Single mutations in a nanobody designed against immunity protein 50

The target was immunity protein 50 of a polymorphic toxin system from Paenibacillus sp. CF384, or possibly one domain of that protein. The nanobody (VHH) was modelled against a site made up of strand, loop and helix residues. All structures and effects on binding described here came from computation, and none from experiment.

Target sequence: MWVDCLDRNIFIKSLYREVPHLKDIRINGLSIKDEGNRVTLGFDMPYYAEFPPQKWSGLGYRLIFVEVDLFGIKELAIKSSKNTYRGDILIEKDDNHILNVKIEGAVNATIQAECGLIQRVSAY

Starting nanobody sequence: QVQLVESGGGLVQVGGSLRLSCVVSGSSSSAILVGWYRQAPGKRREMVADITKDGDPQYAGSVKGRFTISRDNAKKTSYLQMNNVKPEDTGVYYCRLFYSGSYWGQGTQVTVSS

This is the structural model for those sequences.
């Protein structure tokens, strides 16, 4: 699963029986920070939590936002011909433990990083 | 050049307490996440606890309620307070830092004796 490639994945794994694949999802943003050493990827999960924590009860939440930080960037390519980004996100580790993040859809991206973590998981 | 030095490991009796420290040198104080991992003989290295720059901790289920992670950003130091230790807590404990990449310390041995 894509979450197993990332640190700080315990909370998101508790929200679902099986964390869904990231197909045809809303991509909220891509940010390049720290002189290119960090990339932040924001996206919505394909559906709401199956097992939300009690503190979210009664608040009318319907969506889950996830923010992933990638560190030690080795390659970054982004190509887009339009706005309103939706697409598929694939996250894998290769045999050298390098993270390979691929985005395919209304925006296309290839990102290679040394590591990554789930920075934020929030409902809205 | 980022370097991490763990200390505080040693022998501790079942039910006892031990405090591990990790001092970071060669970087700014802007580490995104600091964590503690452990490896028992013949097992894979596992996450024990981590804590964000803003002080939001996360714990493995096996240590929740017994271990406490904290960090002092001014001293560039993280701490793992281990209470009510069990034989299964025996292993080498590693400090990990997320900054512009991921960095590991050399480890400190914790041995829980009955």
């Amino acid at each position: 699963m894509w979450v197993d490639c990332l640190d700080r994945n315990i909370f998101i794994k508790s929200l679902y029986r099986e964390v869904p694949h990231l197909k045809d999802i809303r991509i909220n943003g891509l940010s390049i920070k720290d002189e290119g050493n960090r990339v932040t990827l924001g996206f919505d999960m394909p559906y709401y939590a199956e097992f939300p924590p009690q503190k979210w009860s009664g608040l009318g939440y319907r969506l889950i936002f996830v923010e992933v930080d990638l560190f030690g960037i080795k390659e970054l390519a982004i190509k887009s011909s339009k706005n309103t980004y939706r697409g598929d996100i694939l996250i894998e580790k290769d045999d050298n433990h390098i993270l390979n993040v691929k985005i395919e859809g209304a925006v296309n991206a290839t990102i290679q990083a040394e590591c990554g973590l789930i920075q934020r998981v929030s409902a809205y | 050049q980022v370097q991490l030095v763990e200390s505080g490991g040693g022998l501790v009796q079942v039910g006892g307490s031990l405090r591990l420290s990790c001092v970071v040198s060669g970087s700014s104080s802007s580490a995104i996440l600091v964590g503690w991992y452990r490896q028992a003989p013949g097992k894979r290295r596992e996450m024990v606890a981590d804590i964000t720059k803003d002080g939001d901790p996360q714990y493995a289920g096996s240590v929740k309620g017994r271990f406490t992670i904290s960090r002092d950003n001014a001293k560039k130091t993280s701490y793992l307070q281990m209470n009510n230790v069990k034989p299964e807590d025996t292993g080498v404990y590693y400090c990990r830092l997320f900054y512009s990449g991921s960095y590991w310390g050399q480890g400190t041995q914790v041995t829980v004796s009955s």

Residues are numbered sequentially along each chain, not by an antibody scheme. On one side of the site, target D7 and R8 formed salt bridges with the nanobody, and I10 offered a nonpolar surface nearby. Elsewhere, target R38, F71, C115 and L117 met side chains from CDR1 and CDR3. Each trial made one mutation in the best design so far and was compared with that design.

Trial 1. S100I replaced a CDR3 serine whose backbone was hydrogen-bonded to the backbone of target G72. The variant ranked about the same and was not kept. Isoleucine preserved the backbone bond and rested against target N37, but a nonpolar contact with this polar residue apparently added little.

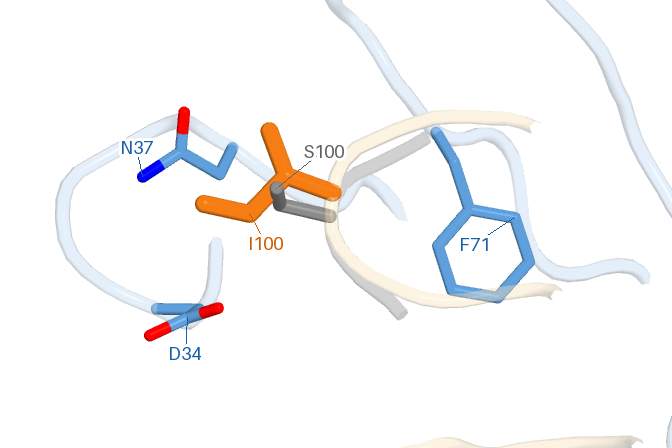
S100I near target D34, N37 and F71, with the old side chain in gray, the new one in orange and target residues in blue. Throughout, dashed lines are the polar contacts of just the one model drawn; the discussion ignores those that don't recur across predictions.

Trial 2. I51E put an acid in place of a CDR2 isoleucine that only grazed target R8. The variant ranked far lower and was discarded. The model could not place it reliably on the target, so no new contacts could be read. This position usually points into the nanobody's core, where a buried charge might have disturbed the neighbouring residues that held R8.

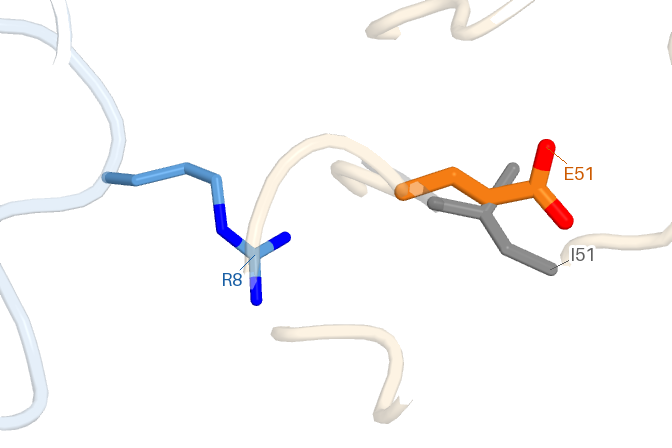
I51E beside target R8, with the variant superimposed on the earlier design's pose.

Trial 3. Q58E changed an amide to an acid of similar shape in CDR2, where the glutamine lay against target R8 and I10. The mutation was predicted to strengthen binding and was carried forward. Glutamate retained those contacts and added a hydrogen bond to the backbone of target F11. A carboxylate is a good acceptor for backbone NH groups, which probably accounted for the gain, and the positive charge of R8 nearby may have helped.

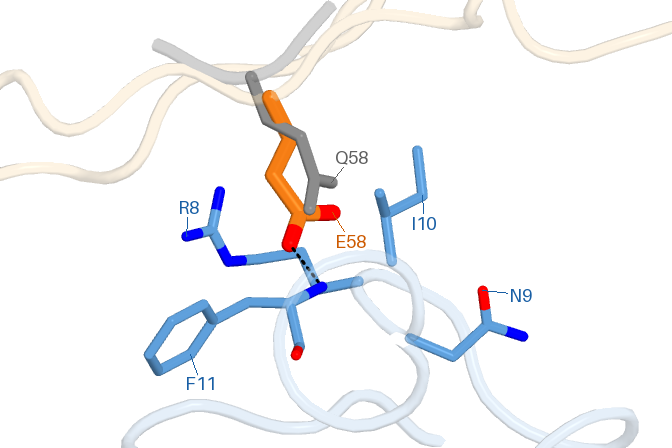
Q58E with target R8, N9, I10 and F11.

Trial 4. F98Y added a hydroxyl to the CDR3 ring that sat against target D7, F71, C115 and L117. Predicted binding was essentially unchanged, and phenylalanine stayed. Tyrosine touched the same residues and formed a hydrogen bond to D7, but nanobody Y37 lost its own bond to that aspartate. One donor seemed simply to have replaced another.

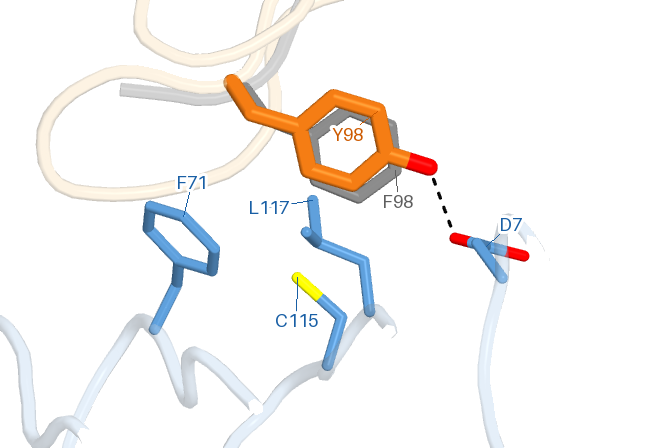
F98Y among target D7, F71, C115 and L117.

Trial 5. Y99R exchanged a CDR3 tyrosine, in slight contact with target F71, for a long basic side chain. The two designs ranked alike, so the mutation was not adopted. Arginine merely brushed target R38 and F71 and formed no salt bridge, suggesting that its charge found no use here.

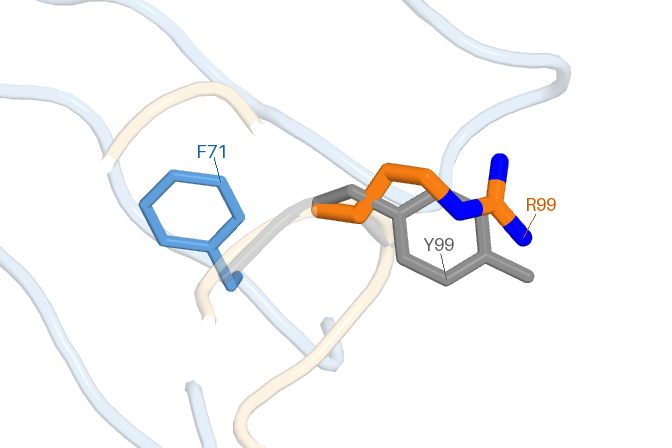
Y99R next to target F71.

Trial 6. D50E lengthened, by one methylene group, the CDR2 acid that lay against target R8 and formed a salt bridge with it. By the model, the variant was far less likely to bind, and it was dropped. No dependable arrangement of the complex emerged. Since the charge was the same, the likely cause was geometry: the space beside R8 may have accommodated only the shorter acid.

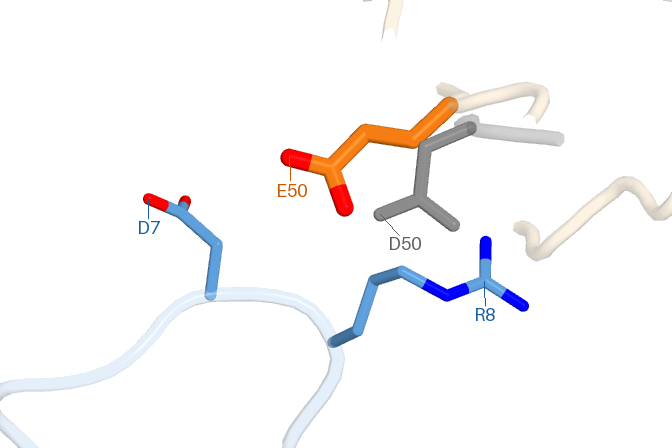
D50E with target D7 and R8.

Trial 7. S100R returned to the CDR3 serine, which in the best design so far touched target N37 as well as bonding to the G72 backbone. The variant was predicted to bind more tightly and became the best design so far. Arginine kept these interactions, lay along target D34 and formed salt bridges with D34 and E35. Because isoleucine had made no difference here, the gain probably came from reaching the acidic loop with a positive charge, and not from bulk alone.

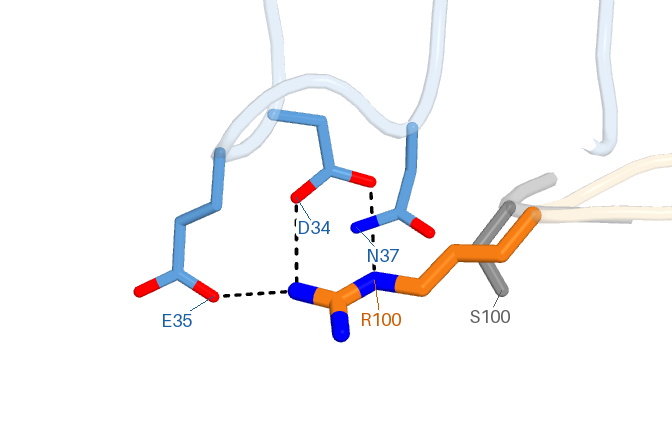
S100R with target D34, E35 and N37.

Trial 8. D50W placed a large aromatic ring where the CDR2 aspartate had paired with target R8. Predicted binding weakened sharply, and the aspartate was retained. Tryptophan pressed against target D7 and R8 but could not replace the salt bridge. Nanobody D56 also lost its salt bridge and backbone hydrogen bond to R8, while E58 traded its packing against R8 for a salt bridge. Together with D50E, this suggested that a larger residue at position 50 upset the whole arrangement around that arginine.

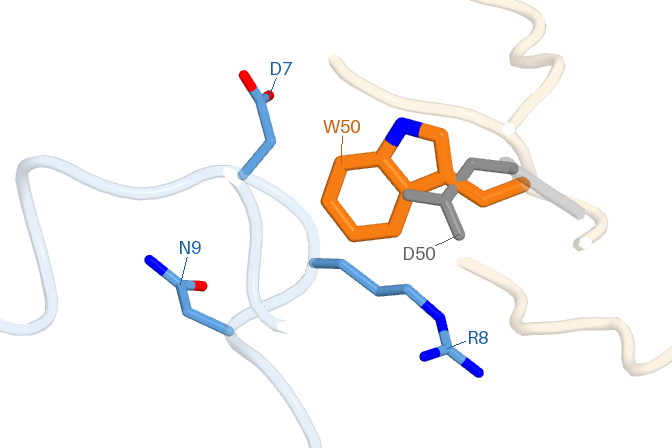
D50W with target D7, R8 and N9.

Trial 9. E58V substituted a short, branched side chain for the CDR2 glutamate, which by now contacted target R8 and I10 and was hydrogen-bonded to the backbone of I10 and F11. The variant ranked lower and was set aside. Valine touched only R8, and elsewhere nanobody M47 parted from I10 and T52 from R8. Valine has neither the reach nor the acceptor atoms to engage the target backbone, and losing that anchor may have loosened the adjacent contacts.

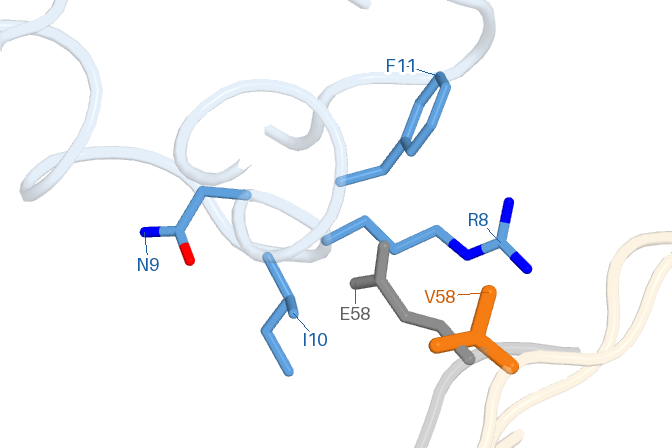
E58V with target R8, N9, I10 and F11.

Trial 10. D56G removed the side chain of a CDR2 aspartate that held target R8 through a salt bridge and a backbone hydrogen bond. The mutation was predicted to weaken binding and was not kept. Glycine maintained the backbone bond, but the salt bridge was gone. Nanobody D50 lost its packing against R8 and came close to the like charge of target D7, while I32 left target R38 and E58 lost its bond to F11. The acid therefore appeared to help position the interface as well as to pair with R8.

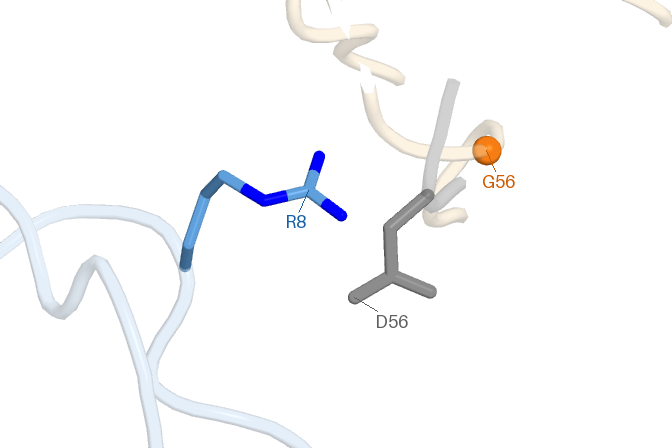
D56G beside target R8.

Trial 11. I32K introduced a positive charge in CDR1, where isoleucine lay against target R38 and F71. The ranking hardly moved, and isoleucine remained. Lysine kept both contacts and gained a salt bridge with target D69 and a hydrogen bond to Q119, but it also sat near the positive R38. Elsewhere, nanobody M47 lost contact with I10, E58 lost its bond to F11, and D50 packed less well with R8 and approached D7. The gains and losses plausibly cancelled.

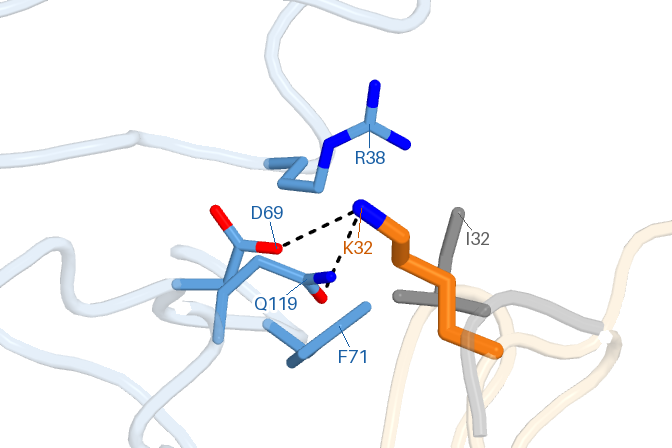
I32K among target R38, D69, F71 and Q119.

Trial 12. S102L enlarged a CDR3 serine that, at this stage, made only glancing contact with target E114 and C115. The variant was predicted to bind more weakly and was rejected. Leucine settled against C115, but nanobody I32 lost its packing with R38, D50 its packing with R8, and E58 its bond to F11. The added bulk may have shifted the nanobody enough to cost more across the interface than it gained locally.

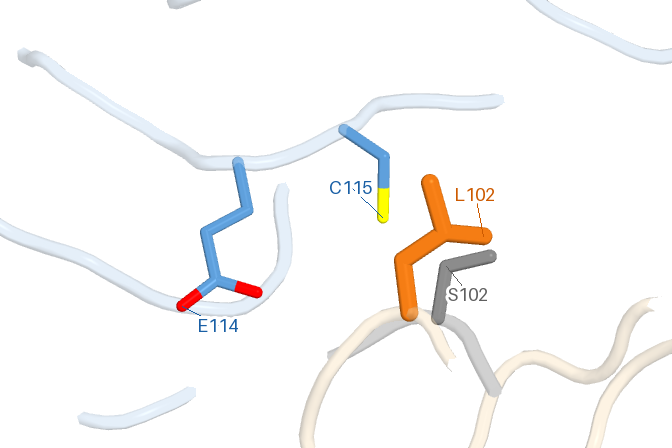
S102L with target E114 and C115.

Trial 13. E58A cut back to a methyl group the CDR2 glutamate that touched target R8 and I10 and bonded to the I10 and F11 backbone. The model judged this variant less likely to bind, so glutamate was kept. Alanine made only faint contact with R8 and had no hydrogen bonds to the backbone. As with valine, the result pointed to a need for a longer side chain with a polar tip.

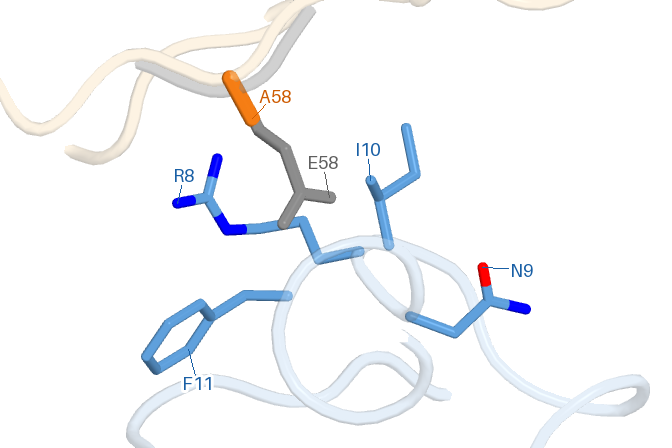
E58A with target R8, N9, I10 and F11.

Trial 14. Y99A removed the CDR3 ring that lightly touched target D34 and F71. The design ranked lower and was not carried forward. Alanine still grazed F71 and nanobody R100 gained a backbone hydrogen bond to target N37, but nanobody F98 lost its contact with F71. Since arginine had been tolerated here, a large side chain may have supported the loop's shape, although the slight direct contacts did not establish this.

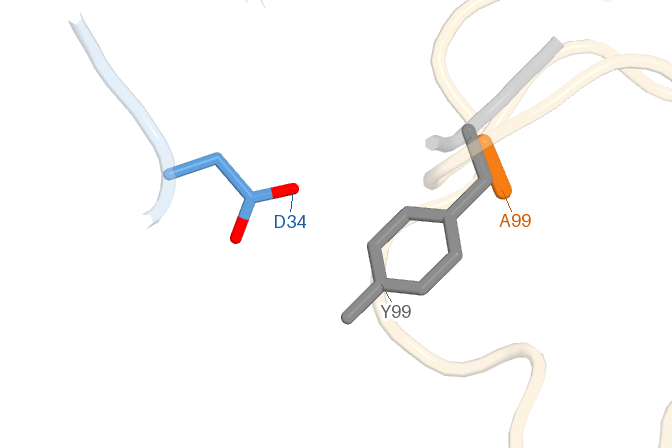
Y99A near target D34.

Trial 15. E58W brought a bulky ring to the CDR2 position where glutamate engaged target R8, I10 and the adjoining backbone. The variant ranked far below the best design so far and was discarded. Its placement on the target was too uncertain for contacts to be assigned. Like valine and alanine, tryptophan could not accept the backbone hydrogen bonds, and its size may also have crowded R8 and I10.

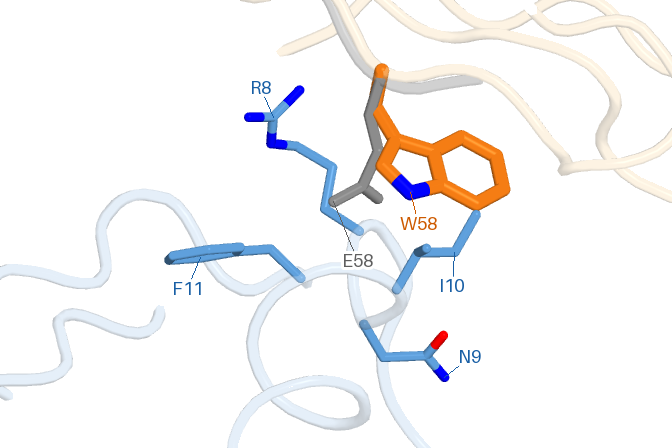
E58W with target R8, N9, I10 and F11, with the variant superimposed on the earlier design's pose.

Trial 16. S102P put a rigid residue in place of the CDR3 serine lying at the edge of target E114 and C115. Binding was predicted to weaken, and serine stayed. Proline made fuller contact with both residues, yet nanobody I32 lost its packing with R38 and D50 its packing with R8. Leucine had caused the same losses, suggesting that pressing on the target at this position displaced the nanobody elsewhere. Proline may also have constrained the loop.

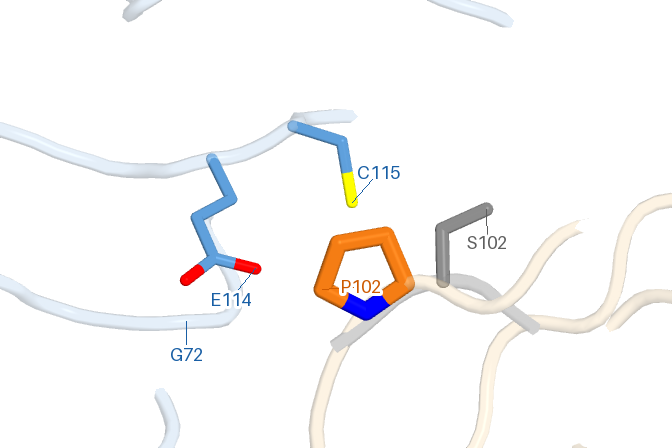
S102P with target G72, E114 and C115.

Trial 17. G101R added a long basic side chain to a CDR3 glycine that skimmed target F71, G72, E114 and C115. The variant ranked higher and was adopted. Arginine formed a salt bridge with E114, an acid that the nanobody had only brushed. As at position 100, a flexible, positively charged side chain apparently reached a free carboxylate while the rest of the interface stayed in place.

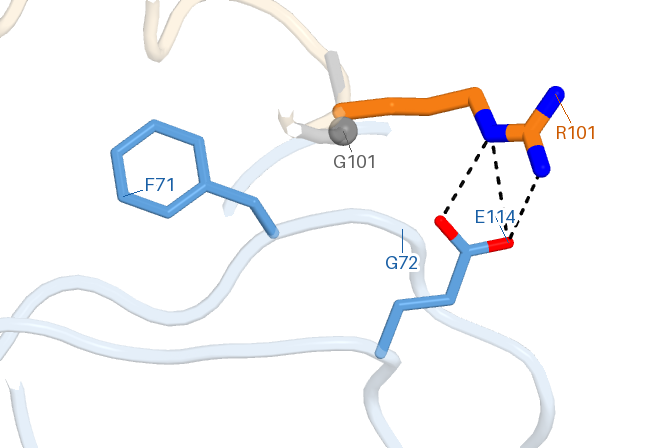
G101R with target F71, G72 and E114.

The best design overall carried Q58E, S100R and G101R. It ranked far higher than the starting nanobody, and its interface was predicted with confidence.

Final nanobody sequence: QVQLVESGGGLVQVGGSLRLSCVVSGSSSSAILVGWYRQAPGKRREMVADITKDGDPEYAGSVKGRFTISRDNAKKTSYLQMNNVKPEDTGVYYCRLFYRRSYWGQGTQVTVSS

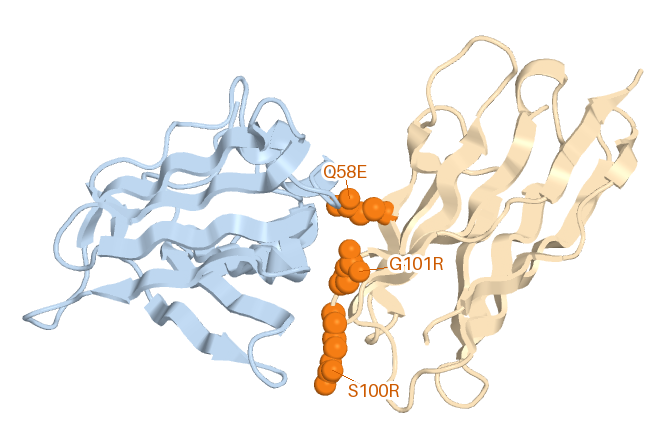
The final complex, with the target in pale blue, the nanobody in pale orange and the side chains that differ from the start as orange spheres.

Taken together, the predictions favored a binder that matched the target's charges, with acids in CDR2 and bases in CDR3. Around target R8, they favored aspartates at nanobody positions 50 and 56, and a glutamate at 58 to reach the backbone of target I10 and F11. Arginines at nanobody positions 100 and 101 suited target D34, E35 and E114. Nanobody Y37 and R96 held target D7, while I32, L33, M47 and F98 covered the nonpolar surfaces of target I10, F71, C115 and L117. Of these nanobody residues, only I32 and F98 were varied, and their new polar contacts brought no net gain.

The predictions disfavored enlarging nanobody D50, even by one methylene group, putting an acid at 51, removing the acid at 56, or placing nonpolar residues at 58. They also favored keeping a large side chain at 99 and serine, rather than leucine or proline, at 102. In these models, a new contact tended to help when it was chemically matched to the target and left the existing interactions intact.